# Editing a minibinder against a Pseudomonas DUF6756 family protein

The binder covers two neighbouring surfaces of its target, a DUF6756 family protein from Pseudomonas. One is an exposed strand edge, which pairs with the binder's first strand. The other is a patch of hydrophobic side chains bordered by charged loops, where the binder's second helix lies.

Target sequence: MQSNKTGTAVEFKGAGGSKIAYDAPHTDMDPKSGHDKPHIAWQTAGKRQKNEINVDVVIEGTLHTLALSTPIALIKSEEEMNTNNLSLVDELSLAFSKQHLPCKEPENKDTILSKIKSTFVKGNPRAWWLSFSKTPIIQVFDDNSGHLHLSELAPANTKDIWLIVDEDNESKLIFSAPLEKVPNILEDCRYFEYYIVNKELTWILAENDHGDLLFSEKLDK

Starting binder, 90 residues: QSNKIYMRIDLKGPDFERMSEKQLIKLVRRTVEETLFELKYRMPGLLTERQREMVDMARRGYDEEITYDPETKTWNVVLTPLPGGQRRRR

Folding the sequences together gives this model.
């Protein structure tokens, strides 16, 4: 579900992701004076790298064709990853410090992460957001502004939360932070996938490396 | 095979052309998972009840066979859903 005011989002429905051009803010020009307006709409899209991921899927003899979004951060060489960069932990420490917060993982981190996974995730996906146990609410942001909208998806009056950082899908970092400070922390860091979970473990919010926000809840018993 | 899901993945663009085979296989594997996500949550109305069941089963776990076809320059993946949702590790 997505707000029209944040409406630079792209949604794919069935074959051929056909709605991209009409979410751009410049598609309202009168067609009678210029029936062909695709150049204005595609100018915005043309500023991105032209990488395409297309998938043909056959299930029980039926063909489905999909166009997938490319990841914001494509896989880089090890040499590129090591050049002139603060470590992720150093970036987080600096960002937390600017918000006057301690950047400390809890001593029982592994227990907390295991409990979160068992509460919200089904199976063993590469990334948790791929397989939330409860169908997520998904909002698409093609301008990477999702982190500015966290308070709109999280329950009202949310205060301290677990911020879980998952840059490489291999190991996770976890910190306590007030939700209201998380947007500024994220602005000061490299792009990564992250999760936000309330301390009671009743809901989870994610941003994936396509810029989507996903909101899910624990299953009712 | 009626219990299998077949995917042909076409990676076009300059960034993919610079990637190693190891990096491309990793991307193919993530593309498989994201395709199953799209089928489940963004395209379920295009699937029959049986096809949705197969997608749900695959999302719990599968074996994969990945091959590259140099004539078409595409990656071919065959997924066999596993009973009990056995894990697919990289």
């Amino acid at each position: 579900m997505q707000s029209n005011k944040t409406g630079t989002a792209v949604e794919f429905k069935g074959a051929g992701g056909s709605k991209i051009a009409y979410d751009a803010p410049h598609t309202d020009m009168d067609p009678k004076s210029g029936h062909d307006k695709p150049h204005i709409a595609w100018q915005t899209a043309g500023k991105r790298q032209k990488n395409e991921i297309n998938v043909d899927v056959v299930i029980e003899g039926t063909l489905h064709t999909l166009a997938l979004s490319t990841p914001i951060a494509l896989i880089k060489s090890e040499e590129e990853m090591n050049t002139n960069n603060l470590s992720l932990v150093d970036e987080l420490s600096l960002a937390f410090s600017k918000q006057h917060l301690p950047c400390k993982e809890p001593e029982n981190k592994d227990t907390i992460l295991s409990k979160i996974k068992s509460t919200f995730v089904k199976g063993n996906p590469r990334a948790w957001w791929l397989s939330f146990s409860k169908t997520p609410i998904i909002q698409v942001f093609d301008d990477n502004s999702g982190h500015l909208h966290l308070s709109e998806l999280a329950p009202a009056n949310t205060k301290d939360i677990w911020l879980i950082v998952d840059e490489d899908n291999e190991s996770k970092l976890i910190f306590s932070a007030p939700l209201e400070k998380v947007p500024n922390i994220l602005e000061d860091c490299r792009y990564f996938e992250y999760y936000i979970v309330n301390k009671e473990l009743t809901w989870i919010l994610a941003e994936n490396d396509h810029g989507d926000l996903l909101f899910s809840e624990k299953l009712d018993k | 095979q009626s219990n299998k899901i077949y995917m042909r993945i076409d990676l076009k663009g300059p960034d993919f052309e610079r990637m190693s085979e190891k990096q491309l296989i990793k991307l193919v594997r993530r593309t498989v998972e994201e395709t199953l996500f799209e089928l489940k949550y963004r395209m379920p109305g295009l699937l029959t009840e049986r096809q949705r069941e197969m997608v749900d089963m695959a999302r719990r776990g599968y074996d994969e066979e990945i091959t590259y076809d140099p004539e078409t320059k595409t990656w071919n993946v065959v997924l066999t859903p596993l009973p009990g949702g056995q894990r697919r590790r990289r």

Every structure and outcome here is computed, with predicted interface scores standing in for measured affinities. Each variant is built on, and compared with, the best design so far, called the incumbent. Edits always refer to the binder.

## 1. Q23E

Q23, in the second helix, only grazes target K76 and S77. Predicted binding is stronger with glutamate, and this variant becomes the incumbent. E23 has no lasting target contact. Long-range attraction to target K76 is plausible, but the contacts do not explain the gain.

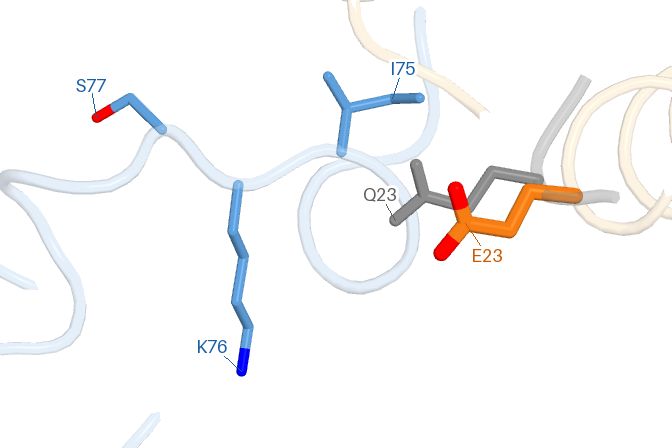
Q23E near target I75, K76 and S77, with the old side chain gray, the new one orange and target residues blue. In every panel, a dashed line is a polar contact in that particular model; the text goes by what most predictions agree on, which may be fewer bonds.

## 2. F37Y + R59M

F37, in the second helix, rests against target W129, L130, I138 and L214, while R59, in the third, hydrogen-bonds to the target L130 backbone. The pair is predicted to impair binding severely.

Y37 keeps target W129 but trades the aliphatic residues for H210 and hydrogen bonds to N208 and D212. M59 touches target L130 without the hydrogen bond. The hydroxyl may draw the ring off its hydrophobic seat, though either edit could be responsible.

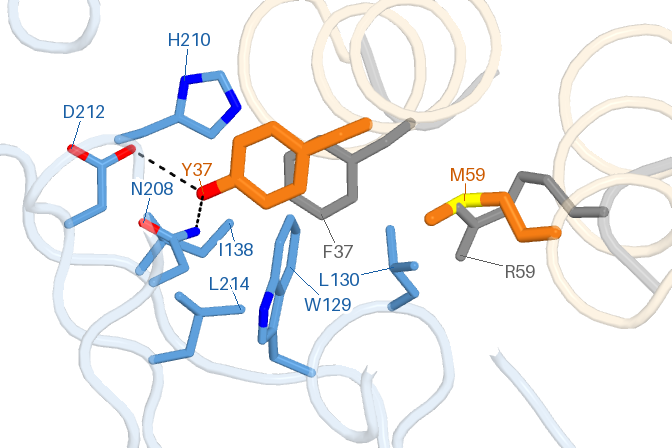
F37Y + R59M with target W129, L130, I138, N208, H210, D212 and L214.

## 3. F37Y + L46M + L47F

F37 sits in that hydrophobic patch, L46 brushes target H64, and L47, in the loop after the second helix, leans on it. The variant is far inferior by the score.

M46 reaches target P25 and F47 stays on H64. Y37 again leaves target I138 and L214 for polar partners. That repetition casts suspicion on tyrosine without clearing the other edits.

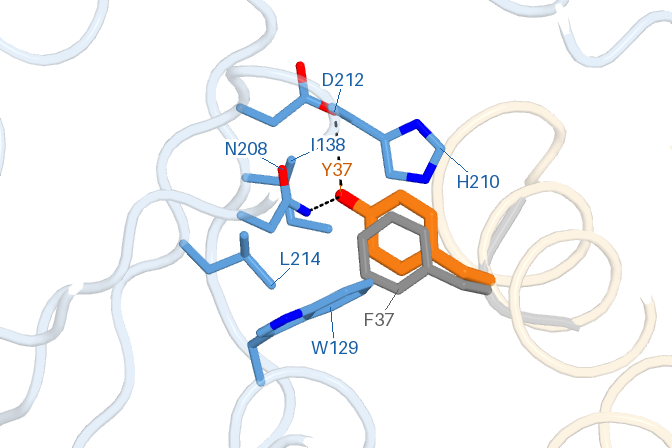
F37Y with target W129, I138, N208, H210, D212 and L214, the old binder overlaid on the new pose.

## 4. F16E

F16, in the first helix, lies against target N51, I53 and T70. Predicted binding is essentially unchanged, and the incumbent stays. E16 has no steady partner, and binder D15 lets go of target N51 as the pose moves. These contacts seem dispensable in this design.

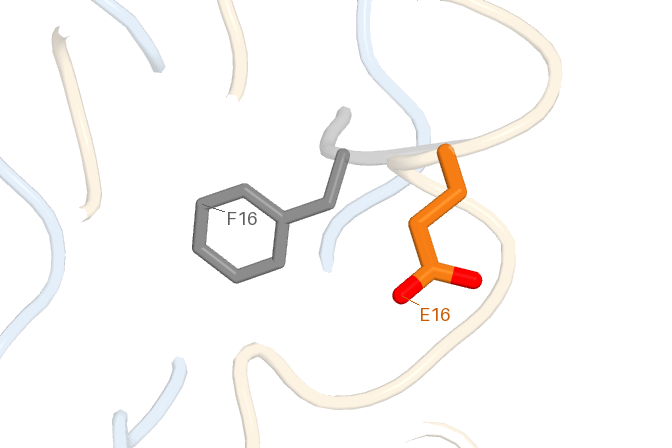
F16E, with the old binder overlaid on the new pose and no target residue near enough to draw.

## 5. F37Y + P44N

F37 contacts the patch around target W129, whereas P44, late in the second helix, has no regular partner. Predicted binding is much weaker.

Neither new residue holds on to the target, and binder E33 loses its salt bridge to target R126. Tyrosine is the common thread in these large losses, although replacing proline could also alter the backbone.

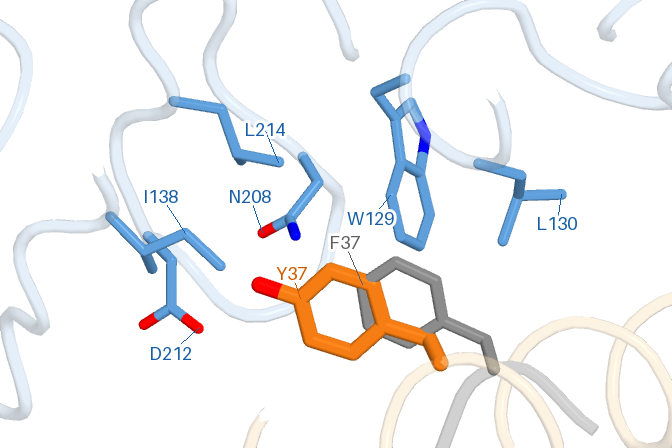
F37Y with target W129, L130, I138, N208, D212 and L214.

## 6. K22E + E33D + E38K

All three lie in the second helix. K22 has no steady contact, E33 forms a salt bridge with target R126, and E38 lies across target L66 and L68. Together the edits are predicted to improve binding, and all enter the incumbent.

D33 keeps the salt bridge and now nestles against target W129 and L130. K38 still covers the leucines, and E22 stays free. The shorter acid may let the helix settle differently, and lysine may suit the nearby target D212, but this variant cannot apportion credit.

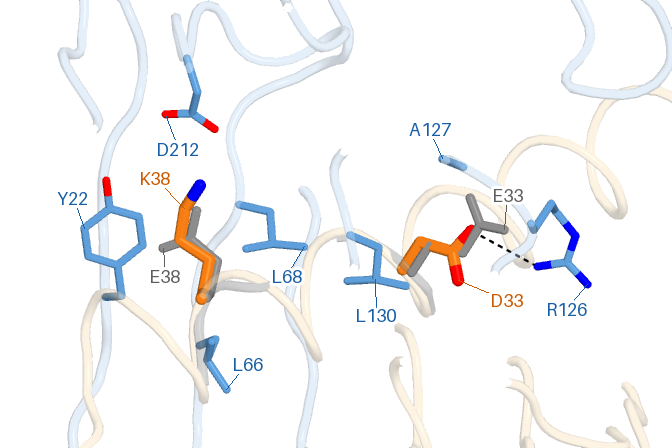
E33D and E38K with target L66, L68, R126, L130 and D212, the old binder overlaid on the new pose.

## 7. L36W + M43W

In the second helix, L36 touches target L130 and M43 touches target L66. By the score, the double tryptophan is greatly inferior.

W36 loses contact, while W43 spreads over target L66 and L68, which binder K38 no longer reaches. The bulky rings probably force a poorer seating of the helix.

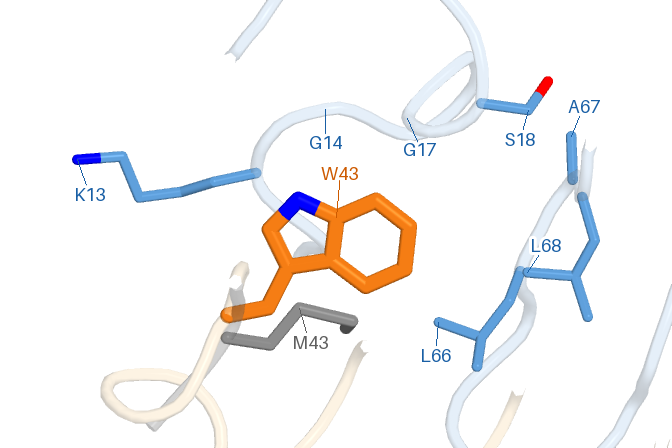
M43W with target L66, A67 and L68, the old binder overlaid on the new pose.

## 8. E34M + F37K + L46K

E34 lies against target L68 and H210, near D212. F37 now contacts target W129, I138, D212 and L214, and L46 skims H64. Predicted binding becomes far weaker.

Of these partners, M34 keeps only L68, K46 still skims H64, and K37 has none. Putting a charge in place of the ring on a hydrophobic patch is the likeliest cause, though it is not isolated.

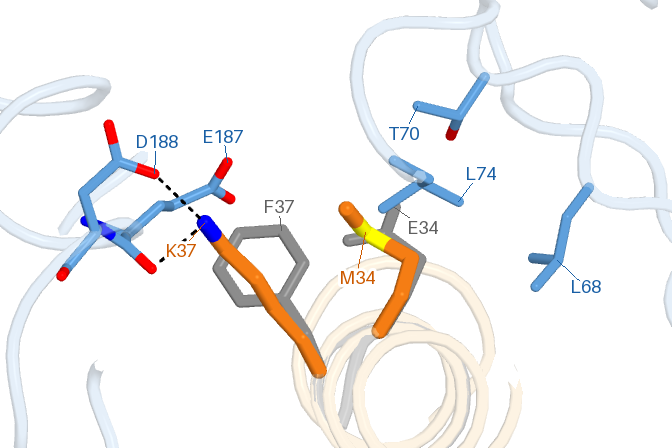
E34M and F37K with target L68, T70, L74, E187 and D188, the old binder overlaid on the new pose.

## 9. M7H + R60Y

M7, in the first strand, covers target V55 and V57. R60, in the third helix, lies against target K122 despite their like charges and makes a backbone hydrogen bond with N124. The edits are predicted to impair binding heavily.

H7 stays on the valines, and Y60 touches target K122 and G123 but lacks the backbone bond. That loss, or a polar ring against the valines, may outweigh any relief of charge repulsion.

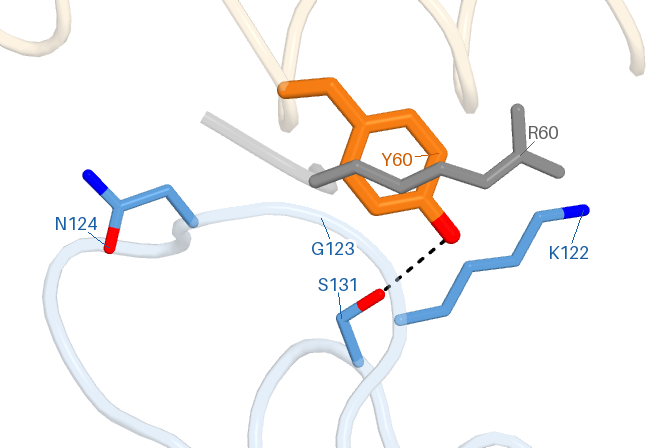
R60Y with target K122, G123, N124 and S131.

## 10. L11Y

L11, in the first strand, packs against target I53. Tyrosine is inferior by the score. It touches the same residue, so the contacts leave the loss unexplained, but a compact aliphatic side chain may fit better there.

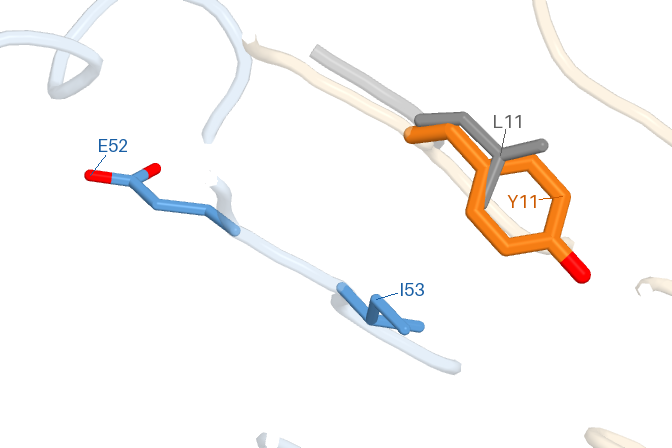
L11Y beside target E52 and I53.

## 11. P14E + L24K

P14, in the first helix, grazes target Q49, K50 and N51, and L24, in the second, has no steady partner. This variant is superior by the score and takes over as incumbent.

E14 only brushes target Q49 and N51, and K24 makes no lasting contact, while binder T31 gains target L68. An acid may suit the loop carrying target R48 and K50, but neither edit is tested alone.

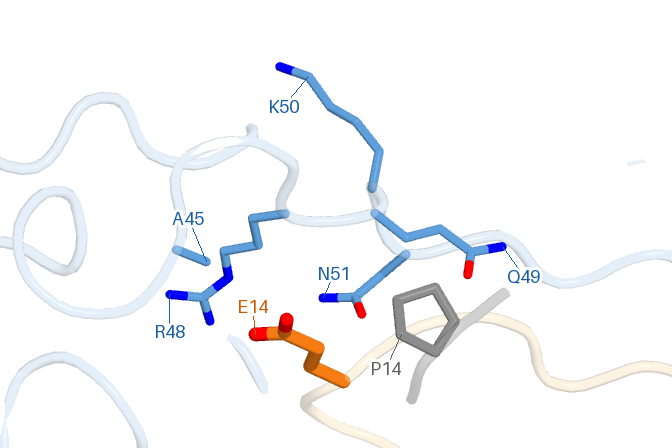
P14E beside target R48, Q49, K50 and N51.

## 12. R30I + L46W + R59F

R30, in the second helix, forms a salt bridge with target D209 and hydrogen-bonds to the E167 backbone. L46 grazes target H64, and R59 bonds to the target L130 backbone. Predicted binding is much weaker with the three replaced.

I30 touches target R126, W46 covers H64 and L66, and F59 scarcely reaches L130. The added packing apparently cannot compensate for the arginines' polar bonds.

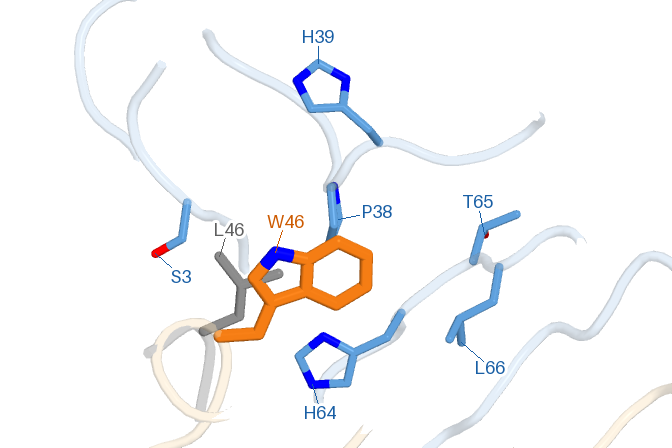
L46W with target H64, T65 and L66, the old binder overlaid on the new pose.

## 13. R8N + E64R

R8, in the first strand, pairs through its backbone with target D56. E64, in the second strand, forms a salt bridge with target R126. The combination is predicted to impair binding sharply.

N8 preserves the pairing and touches target F12, whereas R64 has no steady contact. Reversing the charge opposite target R126 is the more obvious suspect, though the edits are not separated.

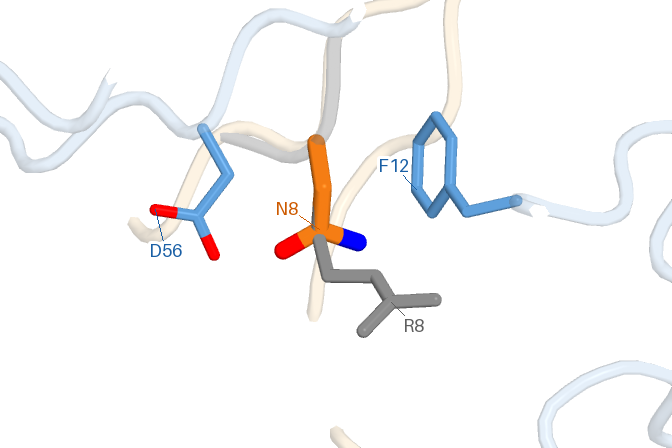
R8N with target F12 and D56, the old binder overlaid on the new pose.

## 14. T31L + L39V + R42L

Along the second helix, T31 touches target L68, L39 brushes V57 and I59, and R42 forms a salt bridge with D212. The result is far inferior by the score.

L31 adds target I53 and V39 meets L66, but L42 merely grazes I138. Losing the salt bridge may cost more than the new hydrophobic contacts return.

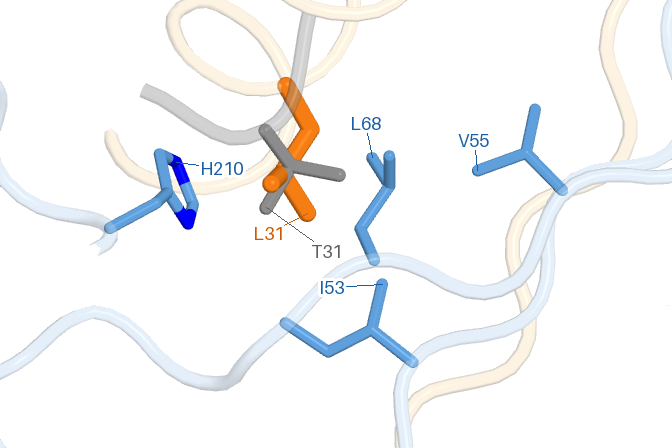
T31L with target I53, V55, L68 and H210.

## 15. L47F

L47 leans on target H64. With phenylalanine, predicted binding is weaker. F47 keeps that contact, but the pose moves, taking binder D15 off target L74 and binder T31 off target L68. The larger ring may nudge the binder out of place, and could have contributed to the loss in variant 3.

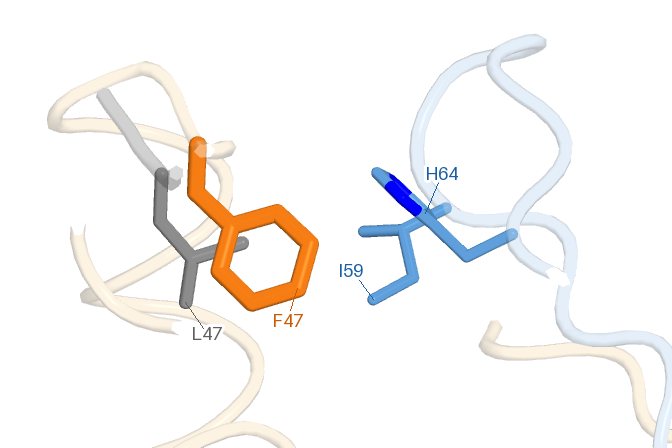
L47F beside target I59 and H64.

## 16. M7E + I9Y + R50Q

In the first strand, M7 covers target V55 and V57, and I9 touches V55. R50, in the third helix, forms a salt bridge with target E60. These edits are predicted to impair binding drastically.

No reliable pose emerges, so new contacts cannot be assigned. Charge and bulk against the valines, or loss of the salt bridge, could each be responsible.

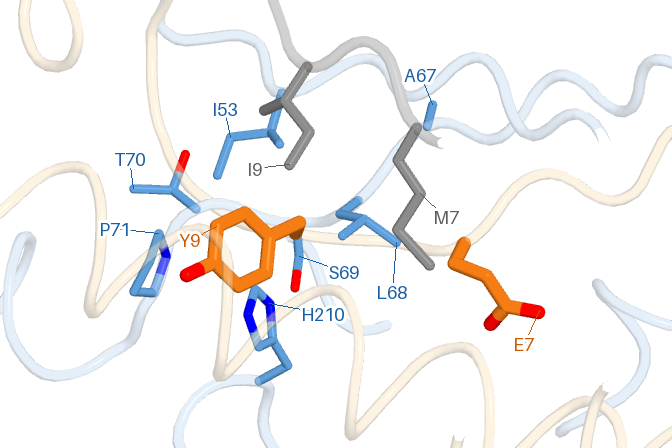
M7E and I9Y with target I53, A67, L68 and T70, the variant overlaid on the incumbent's pose.

## 17. D33E

D33 forms a salt bridge with target R126 and touches W129 and L130. Restoring the original glutamate makes predicted binding far weaker.

E33 keeps target R126 and L130 but loses W129, and the shifted pose pulls binder D15 away from target L74. The extra methylene seems to misplace the helix. This isolates a preference for aspartate in the incumbent and suggests that E33D helped in variant 6.

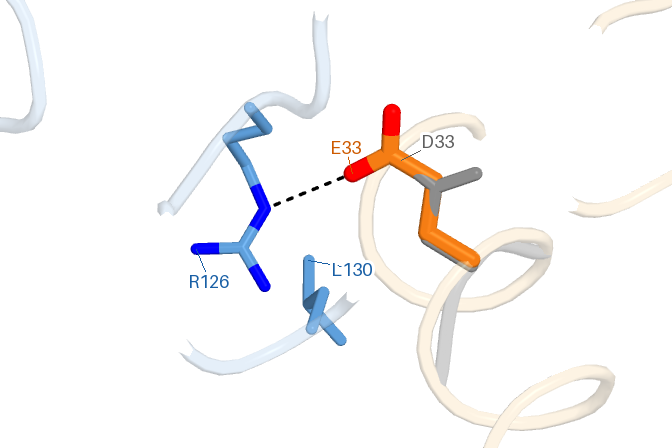
D33E with target R126 and L130, the old binder overlaid on the new pose.

## 18. G45Q

G45, near the end of the second helix, has no steady target contact. The variant is about level by the score, so the incumbent remains. Q45 finds no partner either, which fits a position outside the interface.

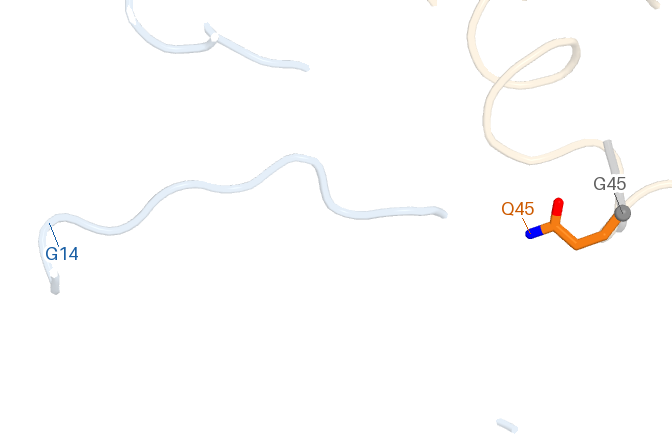
G45Q near target G14.

## The best design and what the target wants

Variant 11 is the overall best, carrying P14E + K22E + Q23E + L24K + E33D + E38K. Its predicted binding is much stronger than the starting design's, and its modelled interface is confident.

Final binder: QSNKIYMRIDLKGEDFERMSEEEKIKLVRRTVDETLFKLKYRMPGLLTERQREMVDMARRGYDEEITYDPETKTWNVVLTPLPGGQRRRR

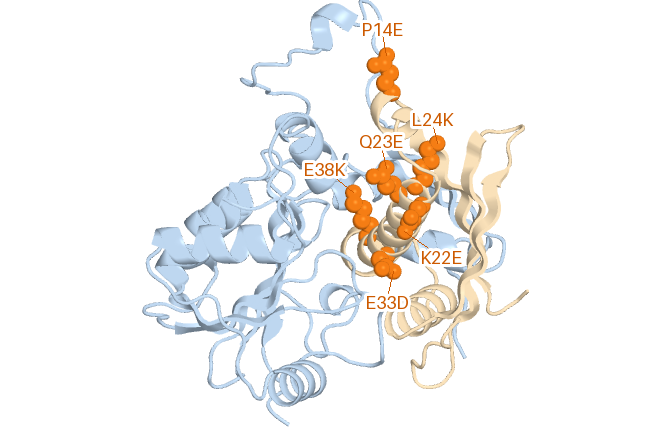
The final complex, with the target pale blue, the binder pale orange and side chains that differ from the start as orange spheres.

The predictions favor a binder strand paired along target E52 to V58, with aliphatic M7, I9 and L11 covering target I53, V55 and V57. On the second helix they favor F37 against target W129, I138 and L214, next to a short acid, D33, reaching target R126. Every variant with tyrosine or lysine at 37 fares far worse, although each carries other edits.

Around that core, the predictions favor keeping complementary charges: binder E64 with target R126, binder R30 and R42 with target D209 and D212, and binder R50 with target E60. Binder R59 and R60 add hydrogen bonds to the target backbone. The evidence for all of these comes from combined edits. Charged residues at peripheral binder positions 14 and 22 to 24 accompany gains, and positions 16 and 45 tolerate the edits tried.

Single edits argue against lengthening the acid at binder position 33 or replacing L11 and L47 with aromatic rings. Combined edits also discourage tryptophans at 36 and 43, polar side chains against the target's valines, and trading salt bridges for extra hydrophobic contact.